# Swaps in a nanobody directed at a Halomonas integrase arm-type domain

The target was an integrase arm-type DNA-binding domain-containing protein from Halomonas, and the sequence used may represent just one of its domains.

Target sequence: MSANNERRPLNQFNVRRLIDTEGWSEVWDTEVSGFHVRKTSKSASYRLSYRHPITHKRHTLTLGRADQIAFRDAKEAAAQTVSMLARQALSQQVEAVYNQCSATNQSS

The site comprised a helical face (R72, D73, E76, A77, Q80, T81 and M84), neighbouring strand residues (Y50 and L61 to R65) and a connecting loop (Q68 to A70). The binder was a 115-residue nanobody.

Starting binder sequence: EVQLVESGGGLVQTGDSLRLSCAASGSTLVIIFMAWFRQAPGKQRELVARVSVSGSTDYADFAKVRFTISRDTAKQTVYLQMSSLRPEDTAVYYCAVFLNDKNYWGQGTQVTVSS

The predicted pose of the binder on its target:
């Protein structure tokens, strides 16, 4: 858990500048929650941090290295992952209500 | 874990068309790239085409005119439409996907083009 993270609207241009700058940094996107770039002295990776909607545990995914995937694809994958996890949580809630309604019909 | 199921290979004649399909299942994570590779006997596996989550495509030079890659995000399925097939297209065609900083491969489907 980071206490102080730099945050800005990420785009392909400011990410390229970040990658070309020496040193360590971690910059978090203001548009897609949890999406960030982690830059080391020799490499950069696109990552997504999220809280699992069912287990409530925190996870960090490495989407890929910046020399392997384009910024646009990394951001799109991050956004779609967040949306998919939200749908999974909603579906689980609906299924739990349904199972409660049918649970009294069990016999054995 | 991602499981890949390829289909659509077979024996065809020069000039024929063929459509390969590959369905990905078993993942809750979004696939960054879906791709087709091929490997002819005695040769290294080579990229044919790939398509990104944003819809961007890359083709090998030999495929640019004659082959079309597409993906159906709802079905997590990638297709390769092959036209004007030639004997040199004979190979095992492999589906590949990239997610979570890792590549996953199908078992391959044989395409054989006779003269």
């Amino acid at each position: 858990m980071s206490a102080n993270n730099e945050r800005r609207p990420l785009n392909q241009f400011n990410v390229r500048r970040l990658i070309d700058t020496e040193g360590w940094s971690e910059v978090w996107d203001t548009e897609v929650s949890g999406f960030h770039v982690r830059k080391t002295s020799k490499s950069a990776s696109y990552r997504l941090s999220y809280r699992h909607p069912i287990t409530h545990k925190r996870h960090t995914l490495t989407l890929g290295r910046a020399d392997q995937i384009a910024f646009r694809d990394a951001k799109e994958a991050a956004a779609q992952t967040v949306s998919m996890l939200a749908r999974q949580a909603l579906s689980q809630q609906v299924e739990a209500v349904y199972n409660q309604c049918s649970a009294t019909n069990q016999s054995s | 874990e991602v499981q890949l199921v390829e289909s659509g290979g077979g024996l065809v004649q020069t000039g024929d068309s063929l459509r390969l399909s590959c369905a990905a299942s078993g993942s809750t994570l979004v696939i960054i790239f879906m791709a087709w590779f091929r490997q002819a006997p005695g040769k290294q596996r080579e990229l044919v085409a790939r398509v990104s989550v944003s819809g961007s495509t890359d083709y090998a030079d030999f495929a640019k005119v004659r082959f079309t890659i597409s993906r159906d995000t709802a079905k997590q399925t990638v297709y390769l439409q092959m036209s004007s097939l030639r004997p040199e297209d004979t190979a095992v065609y492999y589906c590949a996907v990239f997610l979570n900083d890792k590549n996953y491969w199908g078992q391959g489907t044989q395409v054989t083009v006779s003269s």

Numbering runs sequentially along each chain and follows no antibody scheme. All structures and binding effects described here were predicted by computation, not measured in the laboratory. Each variant was built on, and compared with, the best design up to that point, called the current lead.

## N100Q

When N100Q was applied to the starting binder, predicted binding stayed about flat. In CDR3, asparagine and the longer glutamine both only grazed target L61, T62 and L63. The neighbouring binder residue D101 lost its packing against T62 and G64 at no evident cost. The starting design remained the current lead.

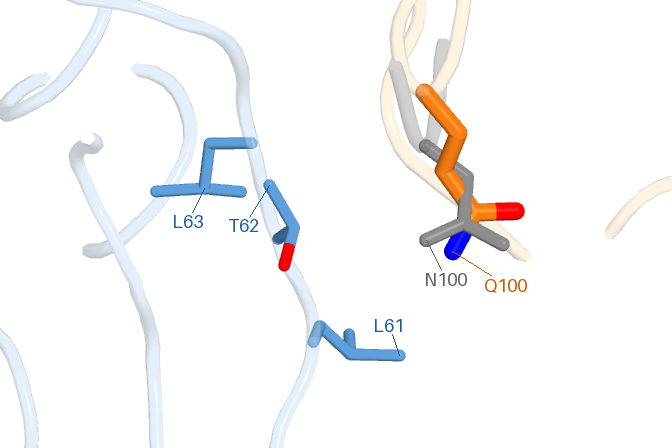
N100Q is shown beside target L61, T62 and L63, with the old side chain gray, the new one orange and target residues blue. Each close-up shows one of several predicted models, with close polar atoms joined by dashes; the text counts only contacts that most of the models share.

## S54Y

Introduced into CDR2, S54Y severely impaired predicted binding. The serine had rested against target R72 and hydrogen-bonded to D73 through both side chain and backbone. With tyrosine, the binder could not be placed reliably. The aromatic ring was probably too bulky for such a close approach to the helix, and the swap was dropped.

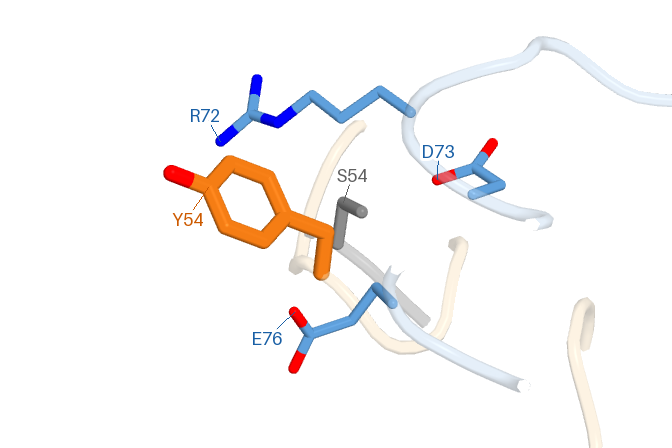
S54Y, laid onto the earlier design's pose, is shown with target R72, D73 and E76.

## S52V

S52V was a large loss for predicted binding and was discarded. This CDR2 serine had formed a hydrogen bond to target D73, and the valine variant had no dependable pose. Valine lacks a hydroxyl and adds a branch, so it may have both deprived the carboxylate of a partner and crowded it.

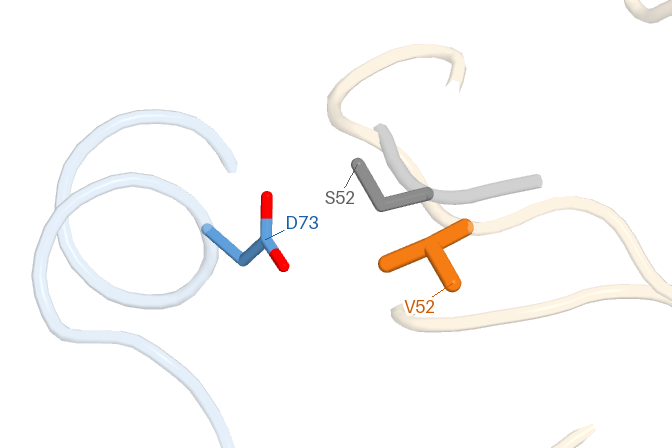
S52V is shown next to target D73.

## D101E

For D101E, the prediction was essentially unchanged binding. The CDR3 aspartate had lain against target T62 and G64, whereas glutamate retained only T62. Extending the acidic side chain by a methylene appeared to offer nothing along this strand, and the current lead stood.

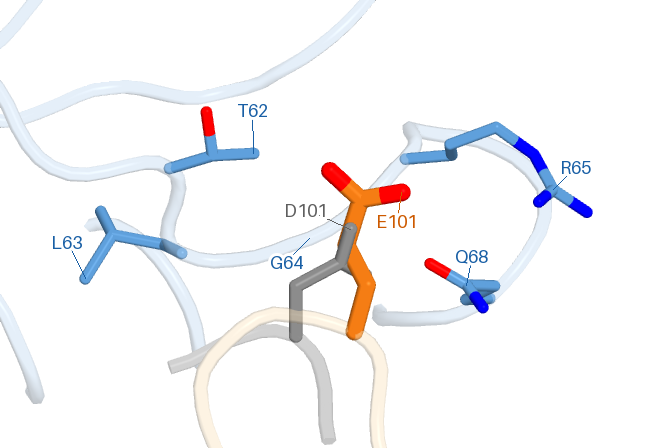
D101E is shown alongside target T62 to R65 and Q68.

## S54T

With S54T in the binder, predicted binding went up. Threonine kept a hydrogen bond to target D73 and widened the packing from R72 alone to R72, D73 and E76. The backbone hydrogen bond to D73 disappeared, as did the contact between binder V30 and target M84. The added methyl group plausibly improved the fit while preserving the hydroxyl. This variant became the current lead.

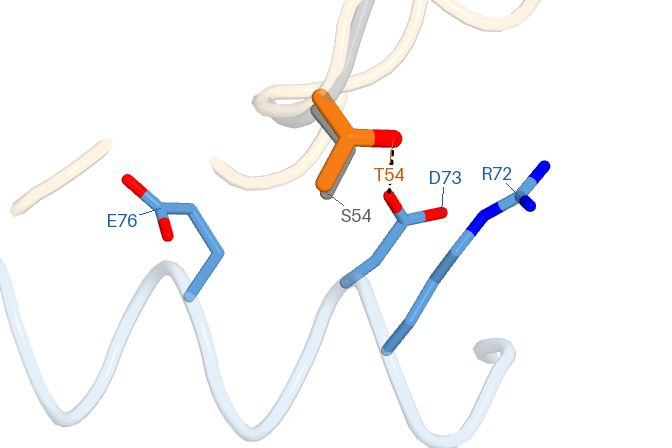
S54T is shown against target R72, D73 and E76.

## I32L

Placed in CDR1, I32L weakened predicted binding and was not kept. In the current lead, the isoleucine bridged target I69 in the loop and A77 in the helix, but leucine reached only I69. Because the two side chains are isomers, the loss pointed to shape, with branching close to the backbone apparently fitting better.

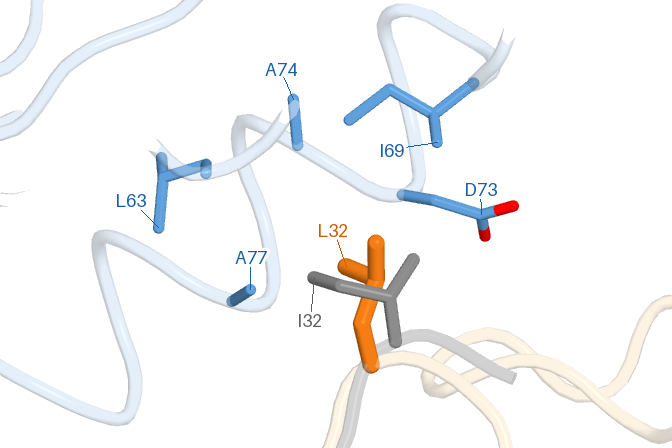
I32L is shown among target L63, I69, D73, A74 and A77.

## V30A

V30A was a gain for predicted binding. Like valine, the CDR1 alanine sat against target A77 and Q80, and its backbone also formed a hydrogen bond to T81. Binder T54 regained its backbone bond to D73. The smaller side chain may have let the loop settle more closely on the helix. The variant, carrying V30A+S54T, became the current lead.

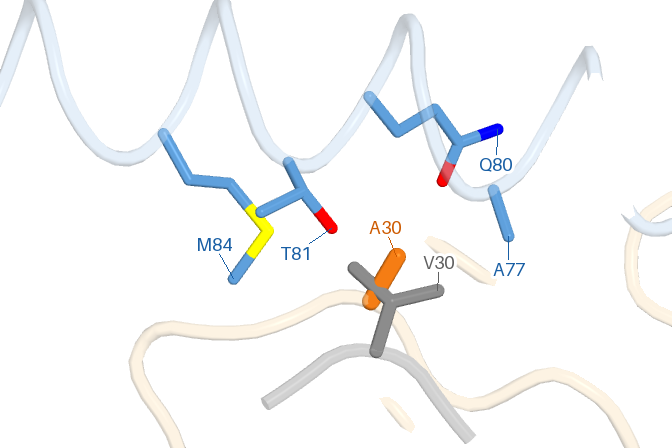
V30A is shown facing target A77, Q80, T81 and M84.

## D101N

The computed result for D101N was little change in binding. In the current lead, the aspartate touched target T62 and shared a backbone-to-backbone hydrogen bond with it. Asparagine kept these interactions, extended the backbone pairing to L63 and also contacted G64. The extra contacts brought no clear benefit, and the negative charge seemed dispensable. The current lead was unchanged.

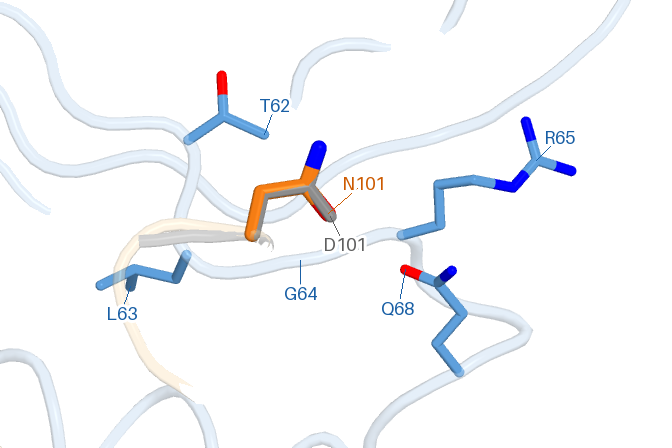
D101N is shown beside target T62 to R65 and Q68.

## T28M+A30F+I32A+S56Q

When T28M+A30F+I32A+S56Q was applied, predicted binding fell sharply, and no reliable pose emerged. In CDR1, T28 had only skimmed target M84 and Q88, A30 had fitted against A77, Q80 and T81, and I32 had contacted L63, I69 and A77. In CDR2, S56 had hydrogen-bonded to R72. Crowding by phenylalanine and a cavity left by alanine were plausible causes, but no single swap could be blamed. None was retained.

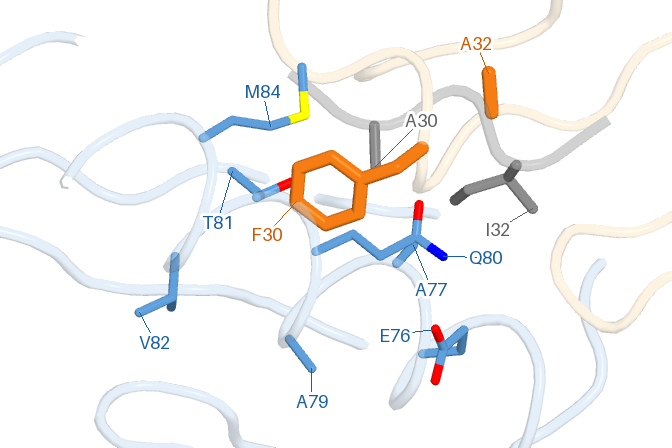
A30F and I32A, laid onto the earlier design's pose, are shown with target E76, A77, A79 to V82 and M84.

## S52G+T54K+S56R+N100Y

Introduced together, S52G+T54K+S56R+N100Y greatly impaired predicted binding and left the pose uncertain. The set removed the CDR2 hydroxyls of S52 and T54, which had bonded to target D73, and of S56, which had bonded to R72. It also put a large ring at the lightly engaged position 100. Lysine might seem suited to the acidic D73 and E76, but any such attraction did not rescue the combination, and arginine risked repelling R72. The individual effects were unresolved, and the set was discarded.

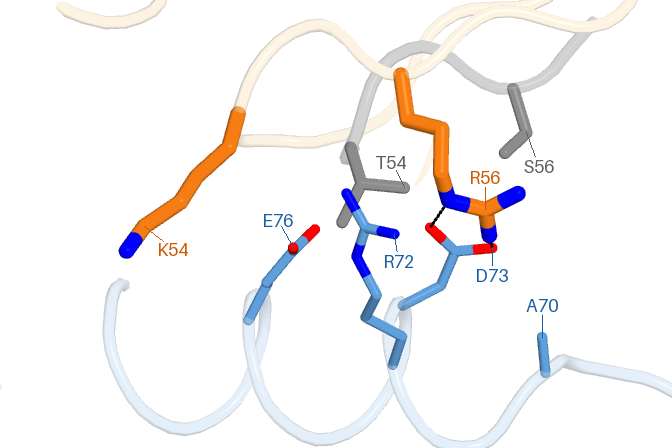
T54K and S56R are shown near target A70, R72, D73 and E76.

## D101P

D101P was a major loss for predicted binding and was rejected. The aspartate had paired its backbone with target T62, whereas proline made no lasting contact with the target. Binder F33 also left I69, although V53 gained contact with A77. Proline lacks an amide hydrogen and restricts the backbone, either of which could have disrupted pairing with the strand.

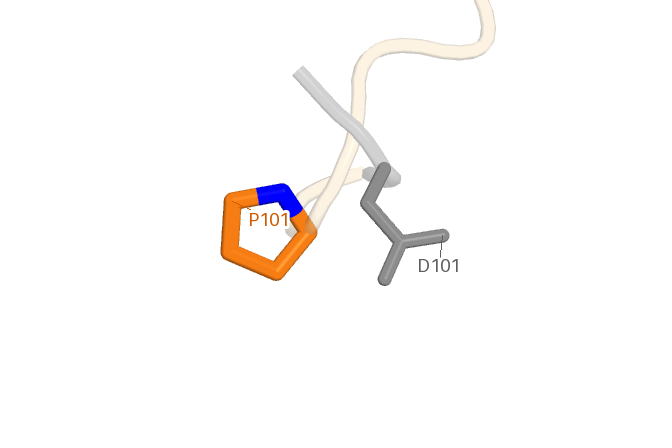
D101P is shown with the old binder laid onto the new pose and no target residue close enough to be drawn.

## S52I

For S52I, the prediction was far weaker binding. The serine's hydrogen bond to target D73 had no possible equivalent in the isoleucine side chain, and the complex could not be modelled with confidence. Together with S52V, this suggested that branched hydrocarbons were poorly suited beside that carboxylate. Serine was retained.

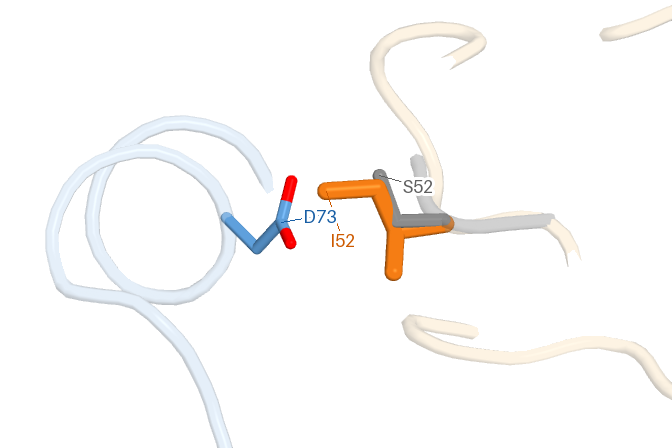
S52I, laid onto the earlier design's pose, is shown with target D73.

## V53P

With V53P in CDR2, predicted binding dropped steeply. Valine had nestled against target D73 and E76, while the proline variant lacked a credible placement. Proline may have distorted the loop between binder S52 and T54, both of which bonded to D73. The swap was not carried forward.

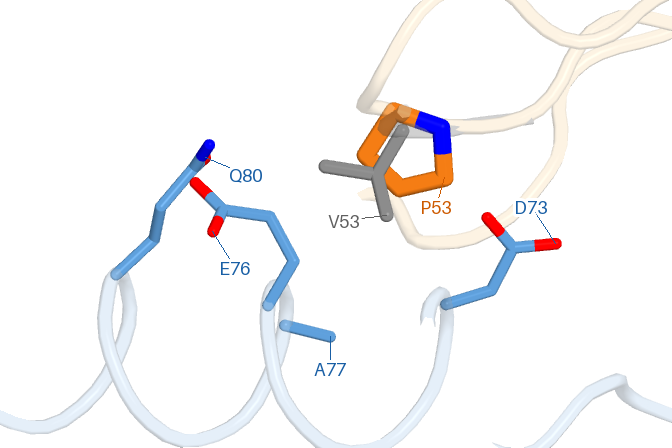
V53P, laid onto the earlier design's pose, is shown with target D73, E76, A77 and Q80.

## T54P

Introduced into the current lead, T54P strongly impaired predicted binding and was dropped. Threonine had contacted target R72, D73 and E76 and hydrogen-bonded to D73. Proline, with neither a hydroxyl nor a backbone NH, kept only the E76 contact. In CDR1, L29 came away from L61, and A30 lost its packing against A77 and Q80, suggesting that CDR2 helped to seat the neighbouring loop.

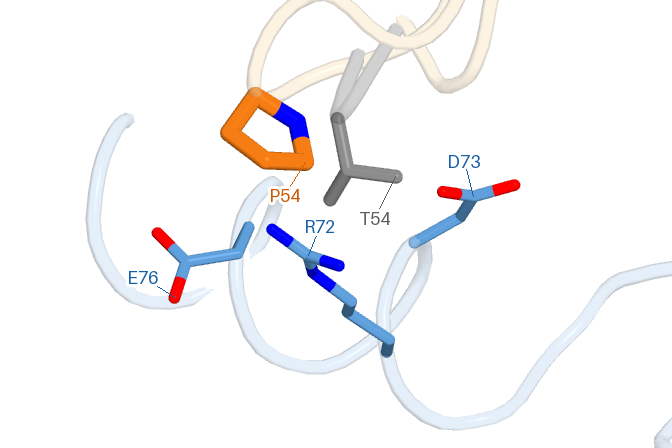
T54P is shown beside target R72, D73 and E76.

## L29K

L29K was a heavy loss for predicted binding. The CDR1 leucine had lain against target L61 and T81, between strand and helix, and the lysine variant yielded no trustworthy pose. A charged group was probably costly to accommodate against this largely nonpolar patch. The current lead stood.

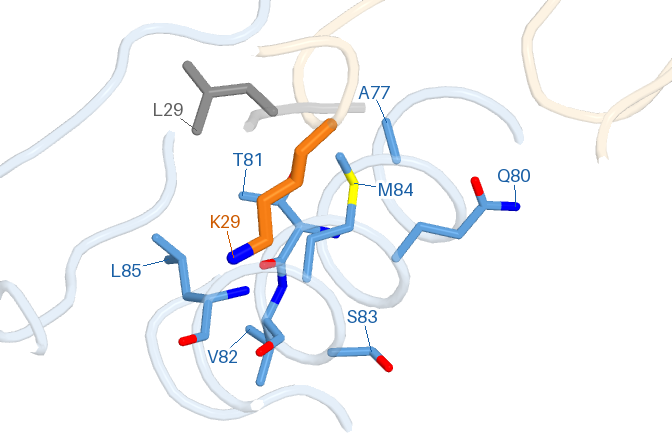
L29K, laid onto the earlier design's pose, is shown with target A77 and Q80 to L85.

## L29F+F33Y+N100A+D101N

The computed result for L29F+F33Y+N100A+D101N was stronger binding, and the variant became the current lead. In CDR1, phenylalanine kept leucine's contacts with target L61 and T81 and also reached Y50. Tyrosine at 33 stayed against I69 and added a hydrogen bond to the Q68 backbone, which its hydroxyl made possible.

In CDR3, A100 remained as peripheral as the asparagine it replaced. N101 extended the backbone pairing from T62 to L63 and contacted T62 and G64. Elsewhere, binder T54 lost its backbone bond to D73. D101N alone had been about neutral, so the new CDR1 contacts offered a plausible explanation, but no variant isolated their contribution.

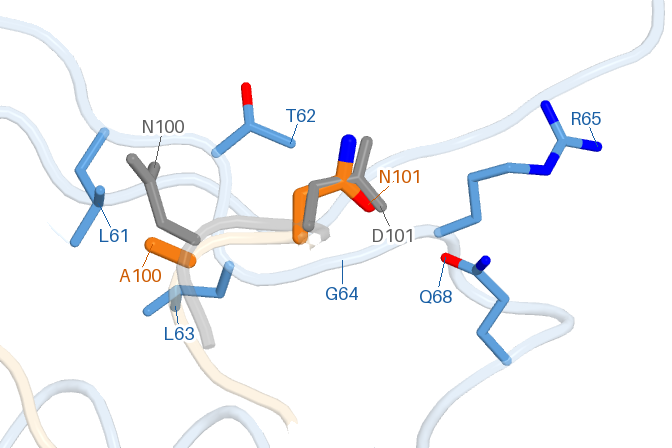
D101N and N100A are shown along target L61 to R65 and Q68.

## N101L

When N101L was applied, predicted binding went down. Leucine still touched target T62 and G64, but asparagine's backbone pairing with T62 and L63 was gone. Binder A30 also lost contact with Q80, and I32 with L63. Leucine can form the same backbone bonds in principle, so its bulkier, nonpolar side chain may have shifted the loop. Asparagine was kept.

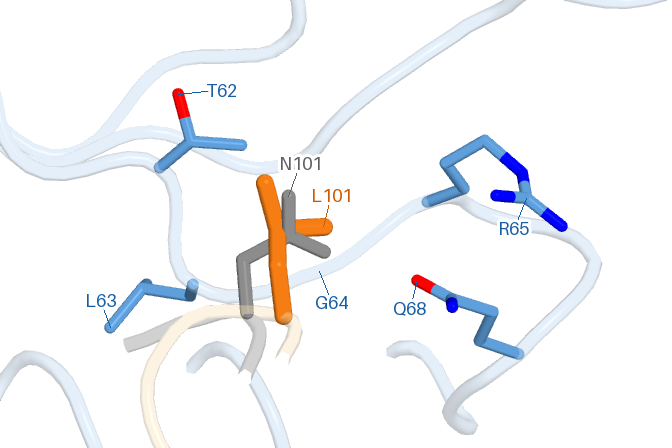
N101L is shown alongside target T62 to R65 and Q68.

## V53I

Introduced into CDR2, V53I had little effect on predicted binding. Isoleucine preserved valine's contacts with target D73 and E76 and extended to A77 and Q80, while binder T54 recovered its backbone bond to D73. There was evidently room for the larger side chain, but the contacts did not explain the lack of a gain. The current lead kept valine.

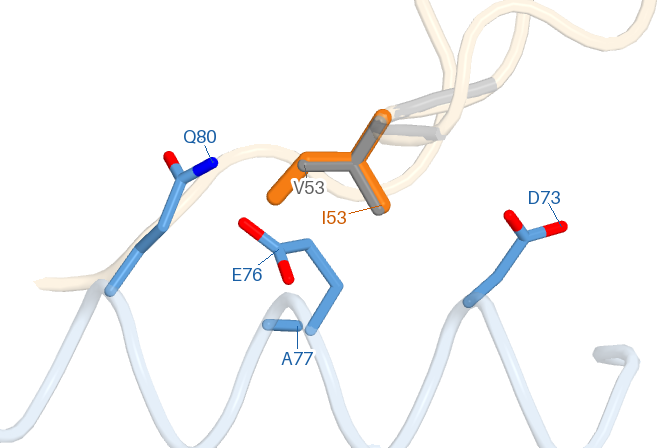
V53I is shown against target D73, E76, A77 and Q80.

## T28P

T28P was roughly neutral for predicted binding and was not adopted. In CDR1, threonine had merely brushed target M84, and proline made similarly faint contact with T81, M84, L85 and Q88. Binder F98 gained contact with G64. Proline was probably tolerated because this position lay at the rim of the interface.

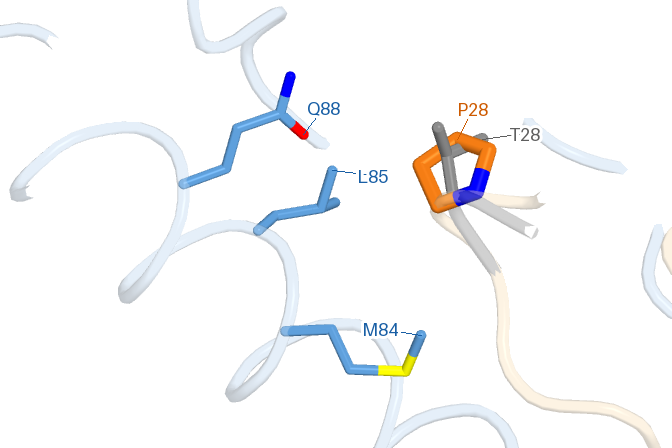
T28P is shown near target M84, L85 and Q88.

## The resulting design and what the predictions favor

The best design overall carried L29F+V30A+F33Y+S54T+N100A+D101N. It was predicted to bind far better than the starting nanobody, and its interface was modelled with confidence.

Final binder sequence: EVQLVESGGGLVQTGDSLRLSCAASGSTFAIIYMAWFRQAPGKQRELVARVSVTGSTDYADFAKVRFTISRDTAKQTVYLQMSSLRPEDTAVYYCAVFLANKNYWGQGTQVTVSS

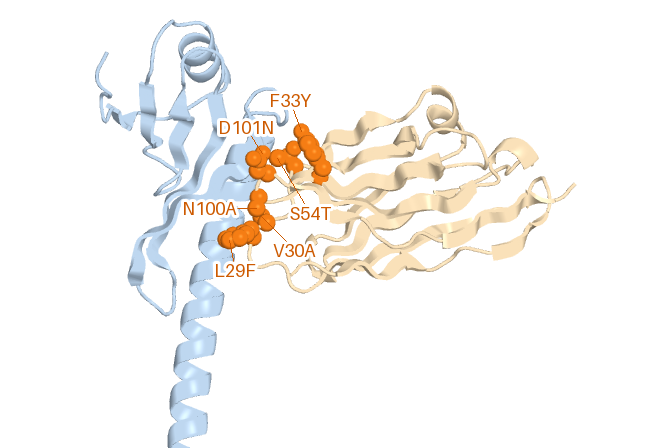
The whole final complex is shown with the target pale blue, the binder pale orange and the side chains that differ from the start as orange spheres.

Around target R72, D73 and E76, the predictions favored small hydroxyl-bearing residues in CDR2. Serine at binder position 52 and threonine at 54 both bonded to D73, with valine or isoleucine between them. S56 bonded to R72, although it was never varied alone.

In CDR1, they favored closely fitted nonpolar side chains: leucine or phenylalanine at 29 against target L61 and T81, alanine at 30 against the helix, and isoleucine at 32 among L63, I69 and A77. Aromatic residues at 33 and, in CDR3, at 98 covered I69. F29 and Y33 were supported only as part of a combined swap.

Along the target strand at T62 to G64, a polar residue at binder position 101 was preferred, with asparagine, aspartate and glutamate performing similarly. Positions 28 and 100 were peripheral and tolerated the single swaps tried.

The predictions argued against branched hydrocarbons at 52, tyrosine at 54, lysine at 29, leucine at 32 or 101, and proline at 53, 54 or 101.